Reading an antibody interface one edit at a time

A single glutamine, on a helix of the target, sits where both antibody chains meet. Around it lie greasy side chains, a few acids, and a neighboring loop with exposed backbone. The target is a DUF3303 domain-containing protein from Desulfobotulus, and the binder is an antibody Fv made of VH and VL. Every structure here was modelled, and no change in binding was measured, only predicted.

Target sequence: MQNIEIIRICAFNEASREEAVIKAREVIETCHNGGEGVAIWTSTDQSTDMLILLKRKGDIPIKSYSMEGLQIADYFSRFGWISHSLWQDIAPMEEKTSG

Starting design, VH then VL: VH: QVQLQQSGPELVRPGVSVKISCKGSGHTFTSNLMHWVRQSHVKSLEWIGVINSNNGATNYNQRFKGKATMTVDKSSSTAYLELARLTSEDSAIYYCSRFRNVLDNSLDYWGQGTTLTVSS VL: DIMLTQSPLSLPVSLGDQASISCRSSQGSQGLFPHLEIEWYLQKPGQSPKLLIYKTSNRDSGVPDRFSGSGSGTDFILKISRVEAEDLGVYYCFQNTDSPATFGGGTKLEIK

Folding the sequences together gives this model.
């Protein structure tokens, strides 16, 4: 079962989002395996919005935030409003048993 | 200028709880991570955990889960450490400390410490 | 957990001597970031720890240039080129790269 942290950034304006993207790339360059396990997404319909997604290794439960996630979310709060949340994937739907 | 002022010393009996405060002042305090650390003669410095002073998100040292609870009151710029079911092994000086940022990782400001003595 | 082992535990010096304090980690980074970074703190009696070095080699603001940090991987060193009386106290290394964050056991710098 996979768990992720999502750091949603609603930047103060488009320029702030642009700067945040540059800084997010800098953080990725400091991560294992060229940023494997980290993804940066920008919204296509809300020009101030972006996401930083962190894949977590390890077991359930992850009711606490990672050290890395807390550090990243703290840093990016300078660019706008932050929502930091914890997510767990849902196992694939069971195979169909239609008869 | 960032300053961290902690609550005064506590002398308590085993079995009770205590709540230690750490009040920050400074322009960017509410955007900083606050760490809690204790220091005893036997174990020296031990990291307890970190809390985001803006939204209350935490990461605990597993050794202190169930013993320690970190909270914040954003309106007063105050972080709290509650310690439950105290024993003499919890006697220590408790510090709050501010994290700088992910790119310059450091604990650059420390409170003055709160001495907790648990004695029967 | 990453254990930090400092040596020596006690380092007697004469004023003006060079001093070296070692910090060795039990393992490298296990989290998202690939390299351990070490901070160094000085604690004088009755005071809280004060930051000297962050990210292994960067001096904090106001720290004299006689302090230098170095190292990589699992081996880290703090050097003091010319010990002054104000440098006496207990030095701690610290890592906050992996959770839980951990401290070394301390090295007491004291006069012979």
């Amino acid at each position: 079962m996979q768990n992720i942290e999502i750091i949603r950034i609603c930047a103060f304006n488009e320029a702030s989002r642009e700067e945040a993207v540059i800084k997010a790339r800098e953080v990725i360059e400091t991560c294992h395996n060229g940023g494997e396990g980290v993804a940066i997404w920008t919204s296509t319909d809300q020009s101030t919005d972006m996401l930083i997604l962190l894949k977590r290794k390890g077991d359930i439960p992850i009711k606490s935030y990672s050290m890395e996630g807390l550090q990243i979310a703290d840093y990016f709060s300078r660019f706008g409003w932050i929502s930091h949340s914890l997510w767990q994937d849902i196992a694939p739907m069971e195979e169909k048993t239609s008869g | 200028q960032v300053q961290l002022q902690q609550s005064g010393p506590e002398l308590v009996r085993p079995g009770v709880s205590v709540k230690i405060s750490c009040k920050g002042s400074g322009h960017t305090f509410t955007s900083n991570l606050m760490h809690w650390v204790r220091q005893s003669h036997v174990k020296s410095l031990e990291w307890i955990g970190v809390i985001n002073s803006n939204n209350g998100a935490t990461n605990y040292n597993q050794r202190f889960k169930g013993k320690a609870t970190m909270t914040v009151d954003k309106s007063s710029s105050t972080a709290y450490l509650e310690l439950a079911r105290l024993t003499s092994e919890d006697s220590a000086i408790y510090y709050c400390s501010r994290f700088r940022n992910v790119l310059d990782n450091s604990l650059d400001y420390w409170g003055q410490g709160t001495t907790l003595t648990v004695s029967s | 957990d990453i254990m930090l082992t400092q040596s020596p535990l006690s380092l007697p010096v004469s004023l003006g001597d060079q001093a070296s304090i070692s910090c060795r980690s039990s393992q490298g980074s296990q989290g998202l970031f690939p390299h351990l970074e070490i901070e160094w703190y000085l604690q004088k009696p009755g005071q809280s720890p004060k930051l000297l070095i962050y990210k292994t080699s960067n001096r904090d603001s106001g720290v004299p240039d006689r302090f230098s940090g170095s190292g990589s991987g699992t081996d880290f060193i703090l050097k003091i080129s010319r010990v002054e009386a104000e440098d006496l106290g207990v030095y701690y290394c610290f890592q906050n790269t992996d959770s839980p964050a951990t401290f070394g056991g301390g090295t007491k710098l004291e006069i012979k």

Residues are counted straight along each chain, not by an antibody numbering scheme. Binder residues carry the label VH or VL; the others belong to the target. The glutamine is Q71. In the starting model VH L33, F99 and V102 lay against it, and the backbone of VL N96 hydrogen-bonded to it. VH N59 reached the backbone of Y65, while VL L32 sat among C31, V38 and E68. Each round below edited the baseline, meaning the best design up to that point.

Round 1. The edits were VH S31H and VH T58M. S31 only grazed D74, and T58 brushed S64, Y65 and L70. Together they were predicted to boost binding, so both entered the baseline. H31 still only grazed D74, and M58 stayed lightly against Y65 and L70. Nearby, VH N59 gained a hydrogen bond to S64 and VH N32 one to S77. These may have helped, but the round cannot say which edit mattered.

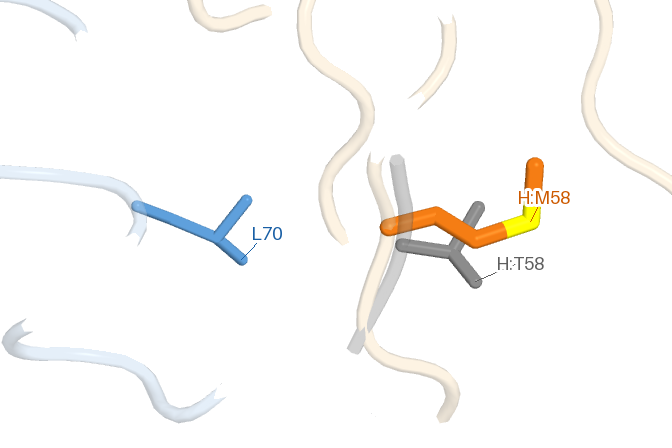
VH T58M near the target's L70, with the old side chain in gray, the new one in orange and target residues in blue. Each close-up shows one of several predicted models, with close polar atoms joined by dashes; the description keeps to bonds found in a majority of the models.

Round 2. The edit was VL F33K. F33 lay against T30, C31 and E68 of the target. The modelled interface came out about even, and the baseline kept F33. K33 gave up those side-chain contacts, while its backbone hydrogen-bonded to H32. That bond may have offset the lost aromatic contact.

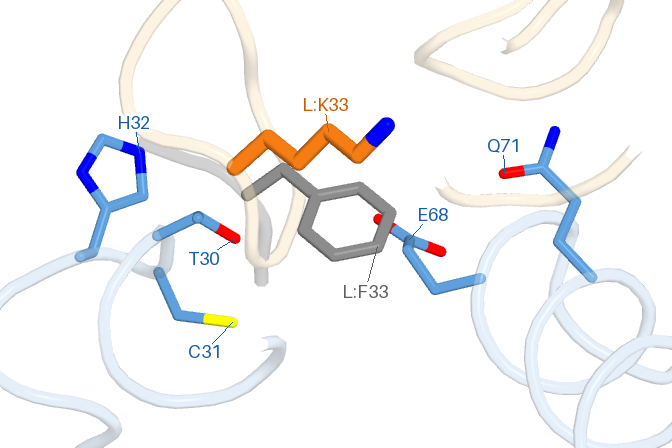
VL F33K, drawn with T30, C31, H32, E68 and Q71 of the target.

Round 3. The edits were VH N101I and VL G31H. N101 rested on Y75, and G31 came only loosely near K57 and E68. The pair was inferior by the score and was dropped. I101 touched both Q71 and Y75, and H31 reached E68, yet VH F99 lost its contact with Q71. The contacts do not clearly explain the result, nor which edit was responsible.

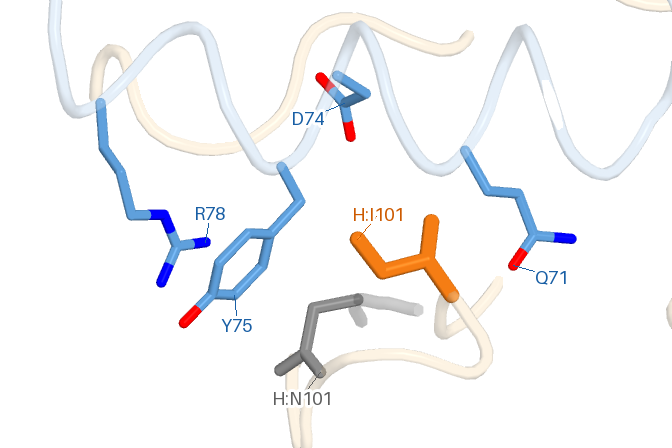
VH N101I, drawn with Q71, D74, Y75 and R78 of the target.

Round 4. The edit was VL G31Y, this time alone, at the glycine that passed loosely by K57 and E68. It was predicted to bind more weakly, and G31 stayed. Y31 did gain contact with I60 and E68. A likely reason is that a bulky side chain suits this tight stretch of loop poorly, whatever it touches.

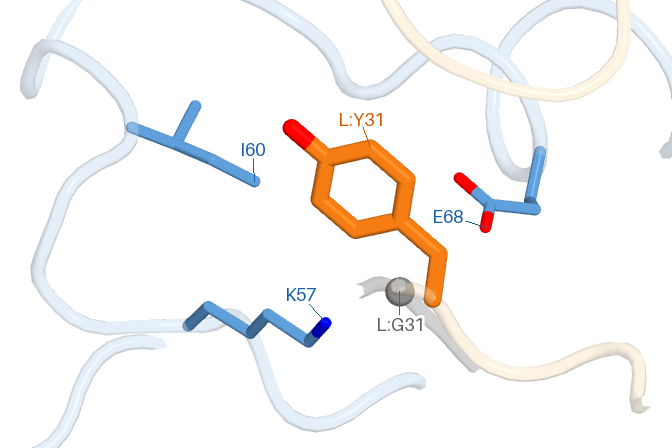
VL G31Y, drawn with K57, I60 and E68 of the target.

Round 5. The edit was VH N59D. N59 hydrogen-bonded to S64 and to the backbone of Y65. Affinity was expected to fall sharply, and the edit was not kept. D59 merely skimmed S64, Y65 and L70, with both hydrogen bonds gone. Aspartate is nearly the same size as asparagine but trades a neutral amide for a negative charge, which probably does not suit this spot.

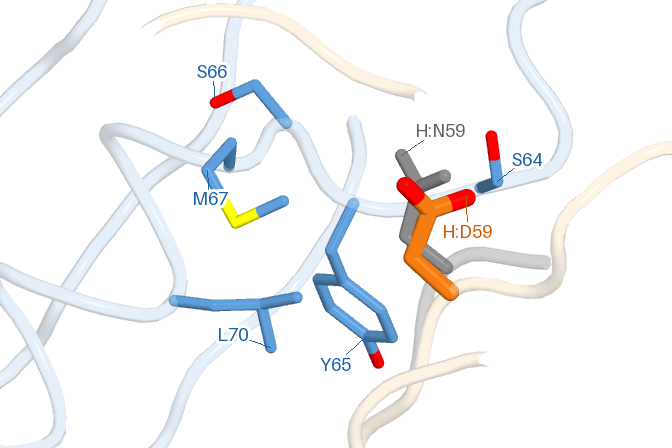
VH N59D, drawn with S64, Y65, S66, M67 and L70 of the target.

Round 6. The edit was VL T97L. T97 had only slight contact with M67 and E68. Predicted binding was essentially unchanged, so T97 remained. L97 was just as loosely placed, now also near Q71. A side chain with so little contact probably has little influence, even when it becomes larger and greasier.

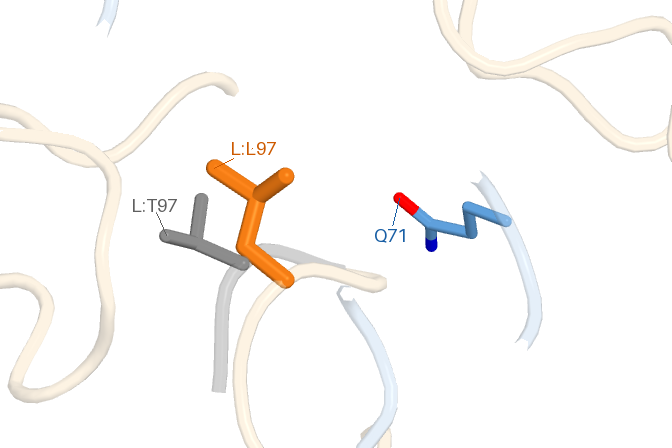
VL T97L, drawn with Q71 of the target.

Round 7. The edit was VH N59G, at the asparagine that bonded to S64 and to the backbone of Y65. The modelled interface deteriorated badly, and N59 was retained. G59 has no side chain to make either bond, and it only grazed L70. VL L32 also lost its backbone pairing with H32. The missing amide is the simplest explanation.

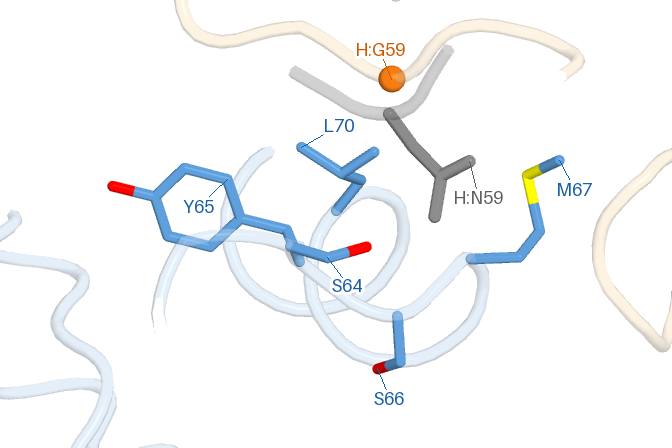
VH N59G, drawn with S64, Y65, S66, M67 and L70 of the target.

Round 8. The edit was VH V102P. V102 lay against Q71 and Y75. The proline design was superior by the score and became the baseline. P102 kept Q71 but let go of Y75. Beside it, the side chain of VH N101 now hydrogen-bonded to the backbone of Q71, and VH L103 reached I72, although VH N59 lost its bond to S64. Proline stiffens a backbone, which may have helped hold this loop in a useful shape.

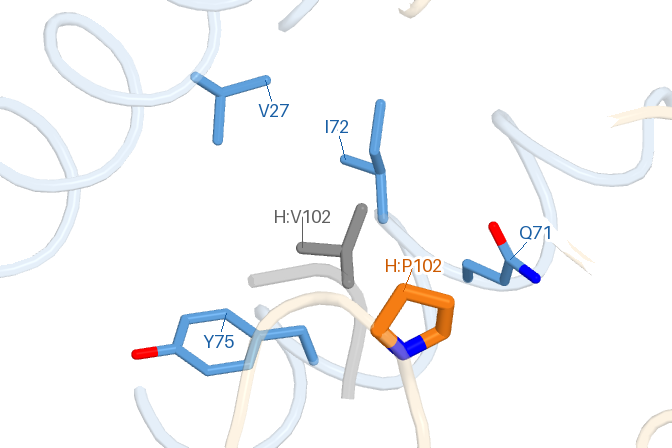
VH V102P, drawn with V27, Q71, I72 and Y75 of the target.

Round 9. The edits were VH L33F and VL G31L. L33 nestled against L70, Q71 and D74, while the backbone of G31 hydrogen-bonded to H32. The double edit was predicted to bind far more weakly, and neither change was carried forward. F33 touched the same three residues plus M67, but L31 held no steady contact. The whole binder moved, and the hydrogen bonds from VH N59 to Y65 and from VH N101 to Q71 were lost. Added bulk may have forced the move, though the two edits cannot be separated.

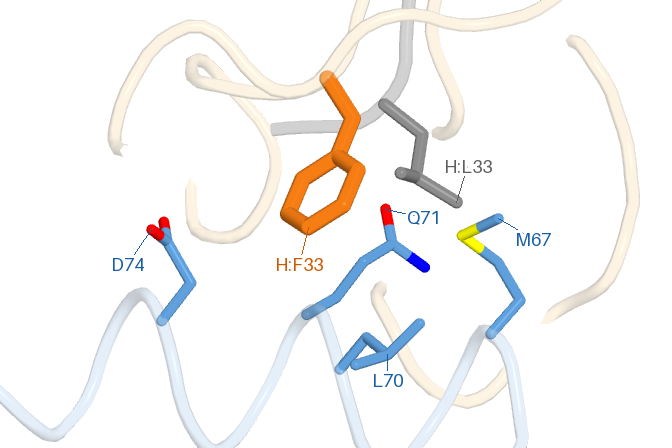
VH L33F, with the old binder laid onto the new pose and M67, L70, Q71 and D74 of the target drawn.

Round 10. The edits were VH L33M and VH L103M. L33 met L70, Q71 and D74; L103 met I72 and Y75. Together they were expected to reduce affinity, and both leucines stayed. M33 no longer touched Q71, whereas M103 added F76. Methionine is more flexible than leucine, so fixing it in place may cost more, but the blame cannot be divided.

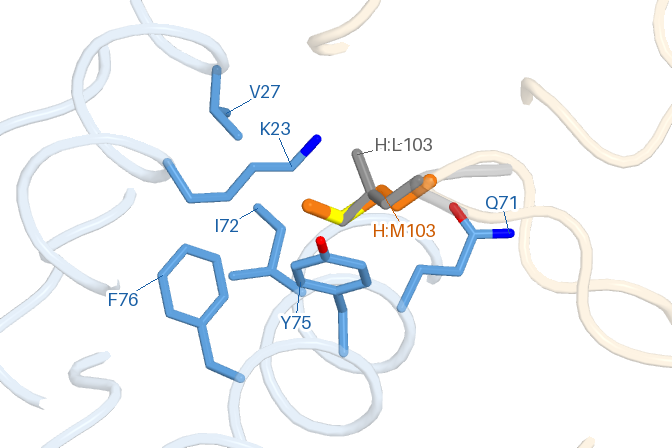
VH L103M, drawn with K23, V27, Q71, I72, Y75 and F76 of the target.

Round 11. The edit was VH L33I, alone, at the leucine lying against L70, Q71 and D74. It was inferior by a wide margin and was set aside. I33 ended up against S77 instead, with all three former contacts lost. Isoleucine is as large and greasy as leucine, so the difference in branching probably matters here.

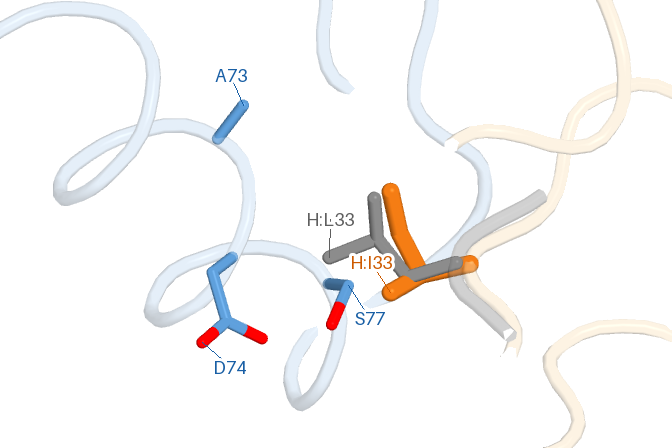
VH L33I, with the old binder laid onto the new pose and A73, D74 and S77 of the target drawn.

Round 12. The edits were VH L33D and VH P102K. L33 had its usual trio of L70, Q71 and D74, and P102 rested on Q71. The combination was predicted to diminish binding, so the baseline stood. K102 still rested on Q71, but D33 put a negative charge beside D74, itself negative. That repulsion is a plausible cause, although the lysine may have contributed.

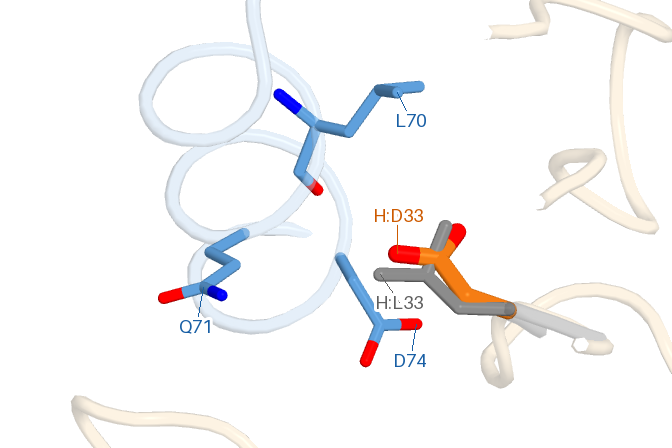
VH L33D, drawn with L70, Q71 and D74 of the target.

Round 13. The edits were VH L33R and VH L103V. L33 covered L70, Q71 and D74, and L103 covered I72 and Y75. The modelled interface became much worse, and neither edit was kept. R33 formed a salt bridge with D74 but left L70 and Q71. V103 touched Q71, I72 and Y75, and its backbone bonded to K23. On the VL side, backbone bonds from G31 and N96 disappeared. One favorable charge pair evidently did not make up for the rest.

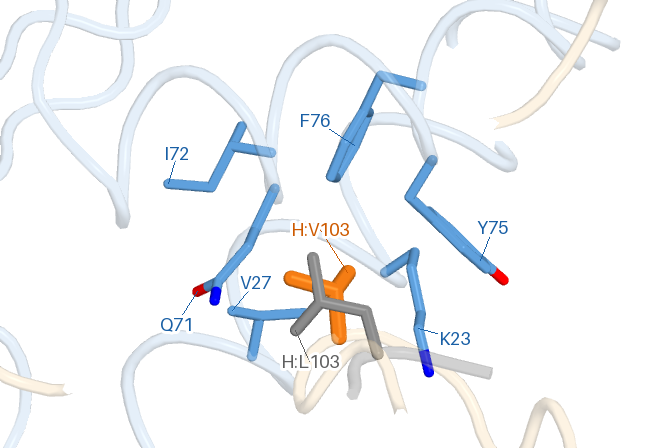
VH L103V, drawn with K23, V27, Q71, I72, Y75 and F76 of the target.

Round 14. The edits were VH H35Y and VL L32N. H35 only skimmed M67. L32 filled a space by C31, V38 and E68, while its backbone bonded to H32 and E68. The pair was predicted to bind much more weakly and was discarded. Y35 gained M67 and a hydrogen bond to Q71. N32 kept the backbone bonds and added one to the backbone of K55, but lost C31 and V38. A polar side chain probably replaces leucine poorly there, though H35Y may share the blame.

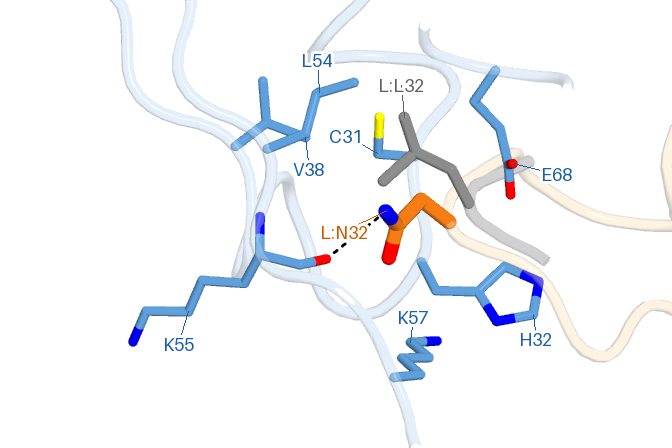
VL L32N, drawn with C31, H32, V38, L54, K55, K57 and E68 of the target.

Round 15. The edit was VH L33S, at the leucine against L70, Q71 and D74. The score barely distinguished it from the baseline, which kept L33. S33 hydrogen-bonded to D74 and still touched Q71, but the binder settled differently, and VH N101 lost its bond to the backbone of Q71. New polar contacts may have balanced the lost greasy ones.

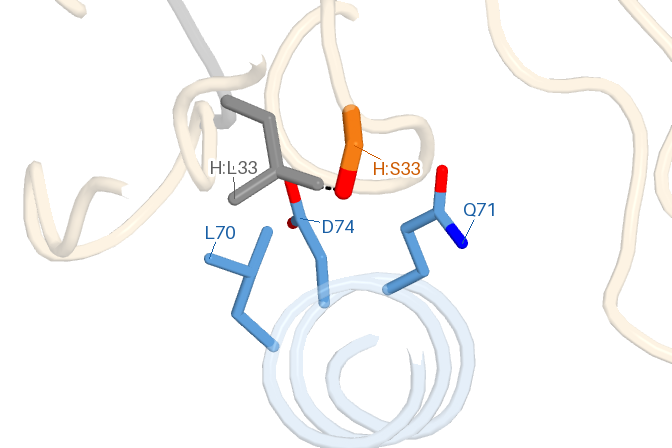
VH L33S, drawn with L70, Q71 and D74 of the target.

Round 16. The edits were VH M58T, restoring the original residue, and VL P34S. M58 paired backbone to backbone with Y65, and P34 lay against T30, C31 and H32. The double edit was expected to enhance affinity, and both changes joined the baseline. T58 kept the pairing. S34 bonded to the backbone of T30 through both its backbone and its side chain, while still touching H32. Serine can form hydrogen bonds that proline cannot, a likely benefit, but M58T was not tested alone.

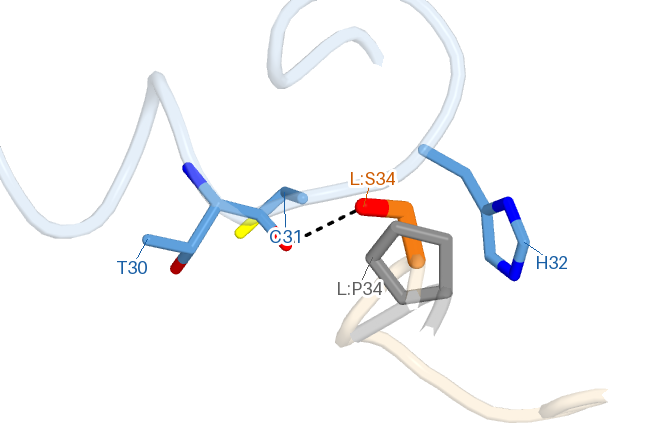
VL P34S, drawn with T30, C31 and H32 of the target.

Round 17. The edits were VH L103F and VL A101G. L103 lay among V27, I72 and Y75, with its backbone bonded to K23, and A101 just grazed M67. By the score the result was inferior, and the baseline was unchanged. F103 touched more of the target, adding Q71 and K23, but VH N101 lost its contact with Q71 and VH N59 its contact with M67. The larger ring may have crowded its neighbors; A101G leaves that uncertain.

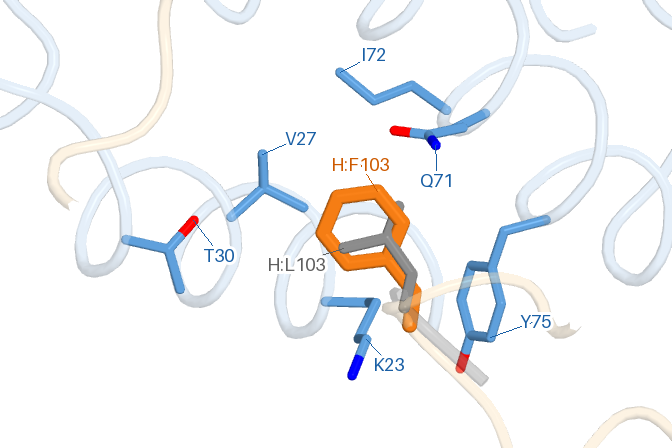
VH L103F, drawn with K23, V27, T30, Q71, I72 and Y75 of the target.

The best design was therefore the one from round 16. It differs from the start by VH S31H, VH V102P and VL P34S, and it is predicted to bind far more tightly.

Final design, VH then VL: VH: QVQLQQSGPELVRPGVSVKISCKGSGHTFTHNLMHWVRQSHVKSLEWIGVINSNNGATNYNQRFKGKATMTVDKSSSTAYLELARLTSEDSAIYYCSRFRNPLDNSLDYWGQGTTLTVSS VL: DIMLTQSPLSLPVSLGDQASISCRSSQGSQGLFSHLEIEWYLQKPGQSPKLLIYKTSNRDSGVPDRFSGSGSGTDFILKISRVEAEDLGVYYCFQNTDSPATFGGGTKLEIK

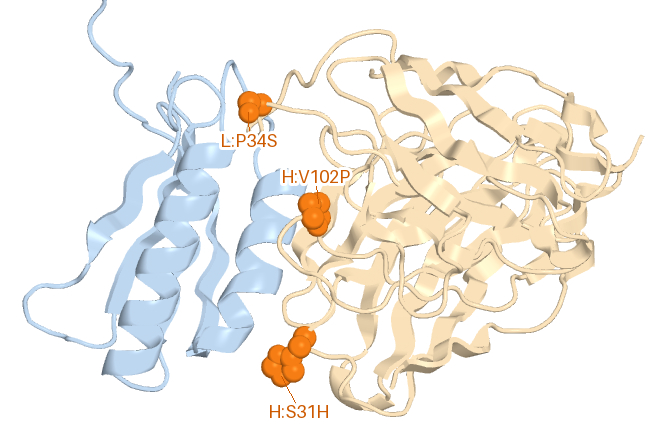
The whole final complex, with the target in pale blue, the binder in pale orange and the side chains that differ from the start as orange spheres.

What does this target want from a binder? The predictions favor a neutral amide at VH 59, facing the backbone of Y65: losing it, to a charge or to nothing, was costly each time. At VH 33, beside L70, Q71 and D74, they favor leucine. Isoleucine alone fared far worse, serine alone roughly matched it in a shifted pose, and phenylalanine, methionine, aspartate and arginine all fell short in paired edits. Proline at VH 102 is the clearest single gain. Leucine at VH 103, near V27, I72 and Y75, looks best, though its replacements were only tried in pairs.

On VL, the predictions favor a small glycine at 31: tyrosine alone fell short, as did histidine and leucine in pairs. Leucine at 32 suits the greasy space by C31 and V38, with less certainty. Serine at 34 is promising beside the backbone of T30, while 33 and 97 appear tolerant. The separate effects of VH 31 and 58 remain unknown.

The things to avoid are bulk at VL 31, loss of the amide at VH 59 and, more tentatively, negative charge near D74. More contact is not enough: several edits touched more of the target and were still predicted to bind more weakly.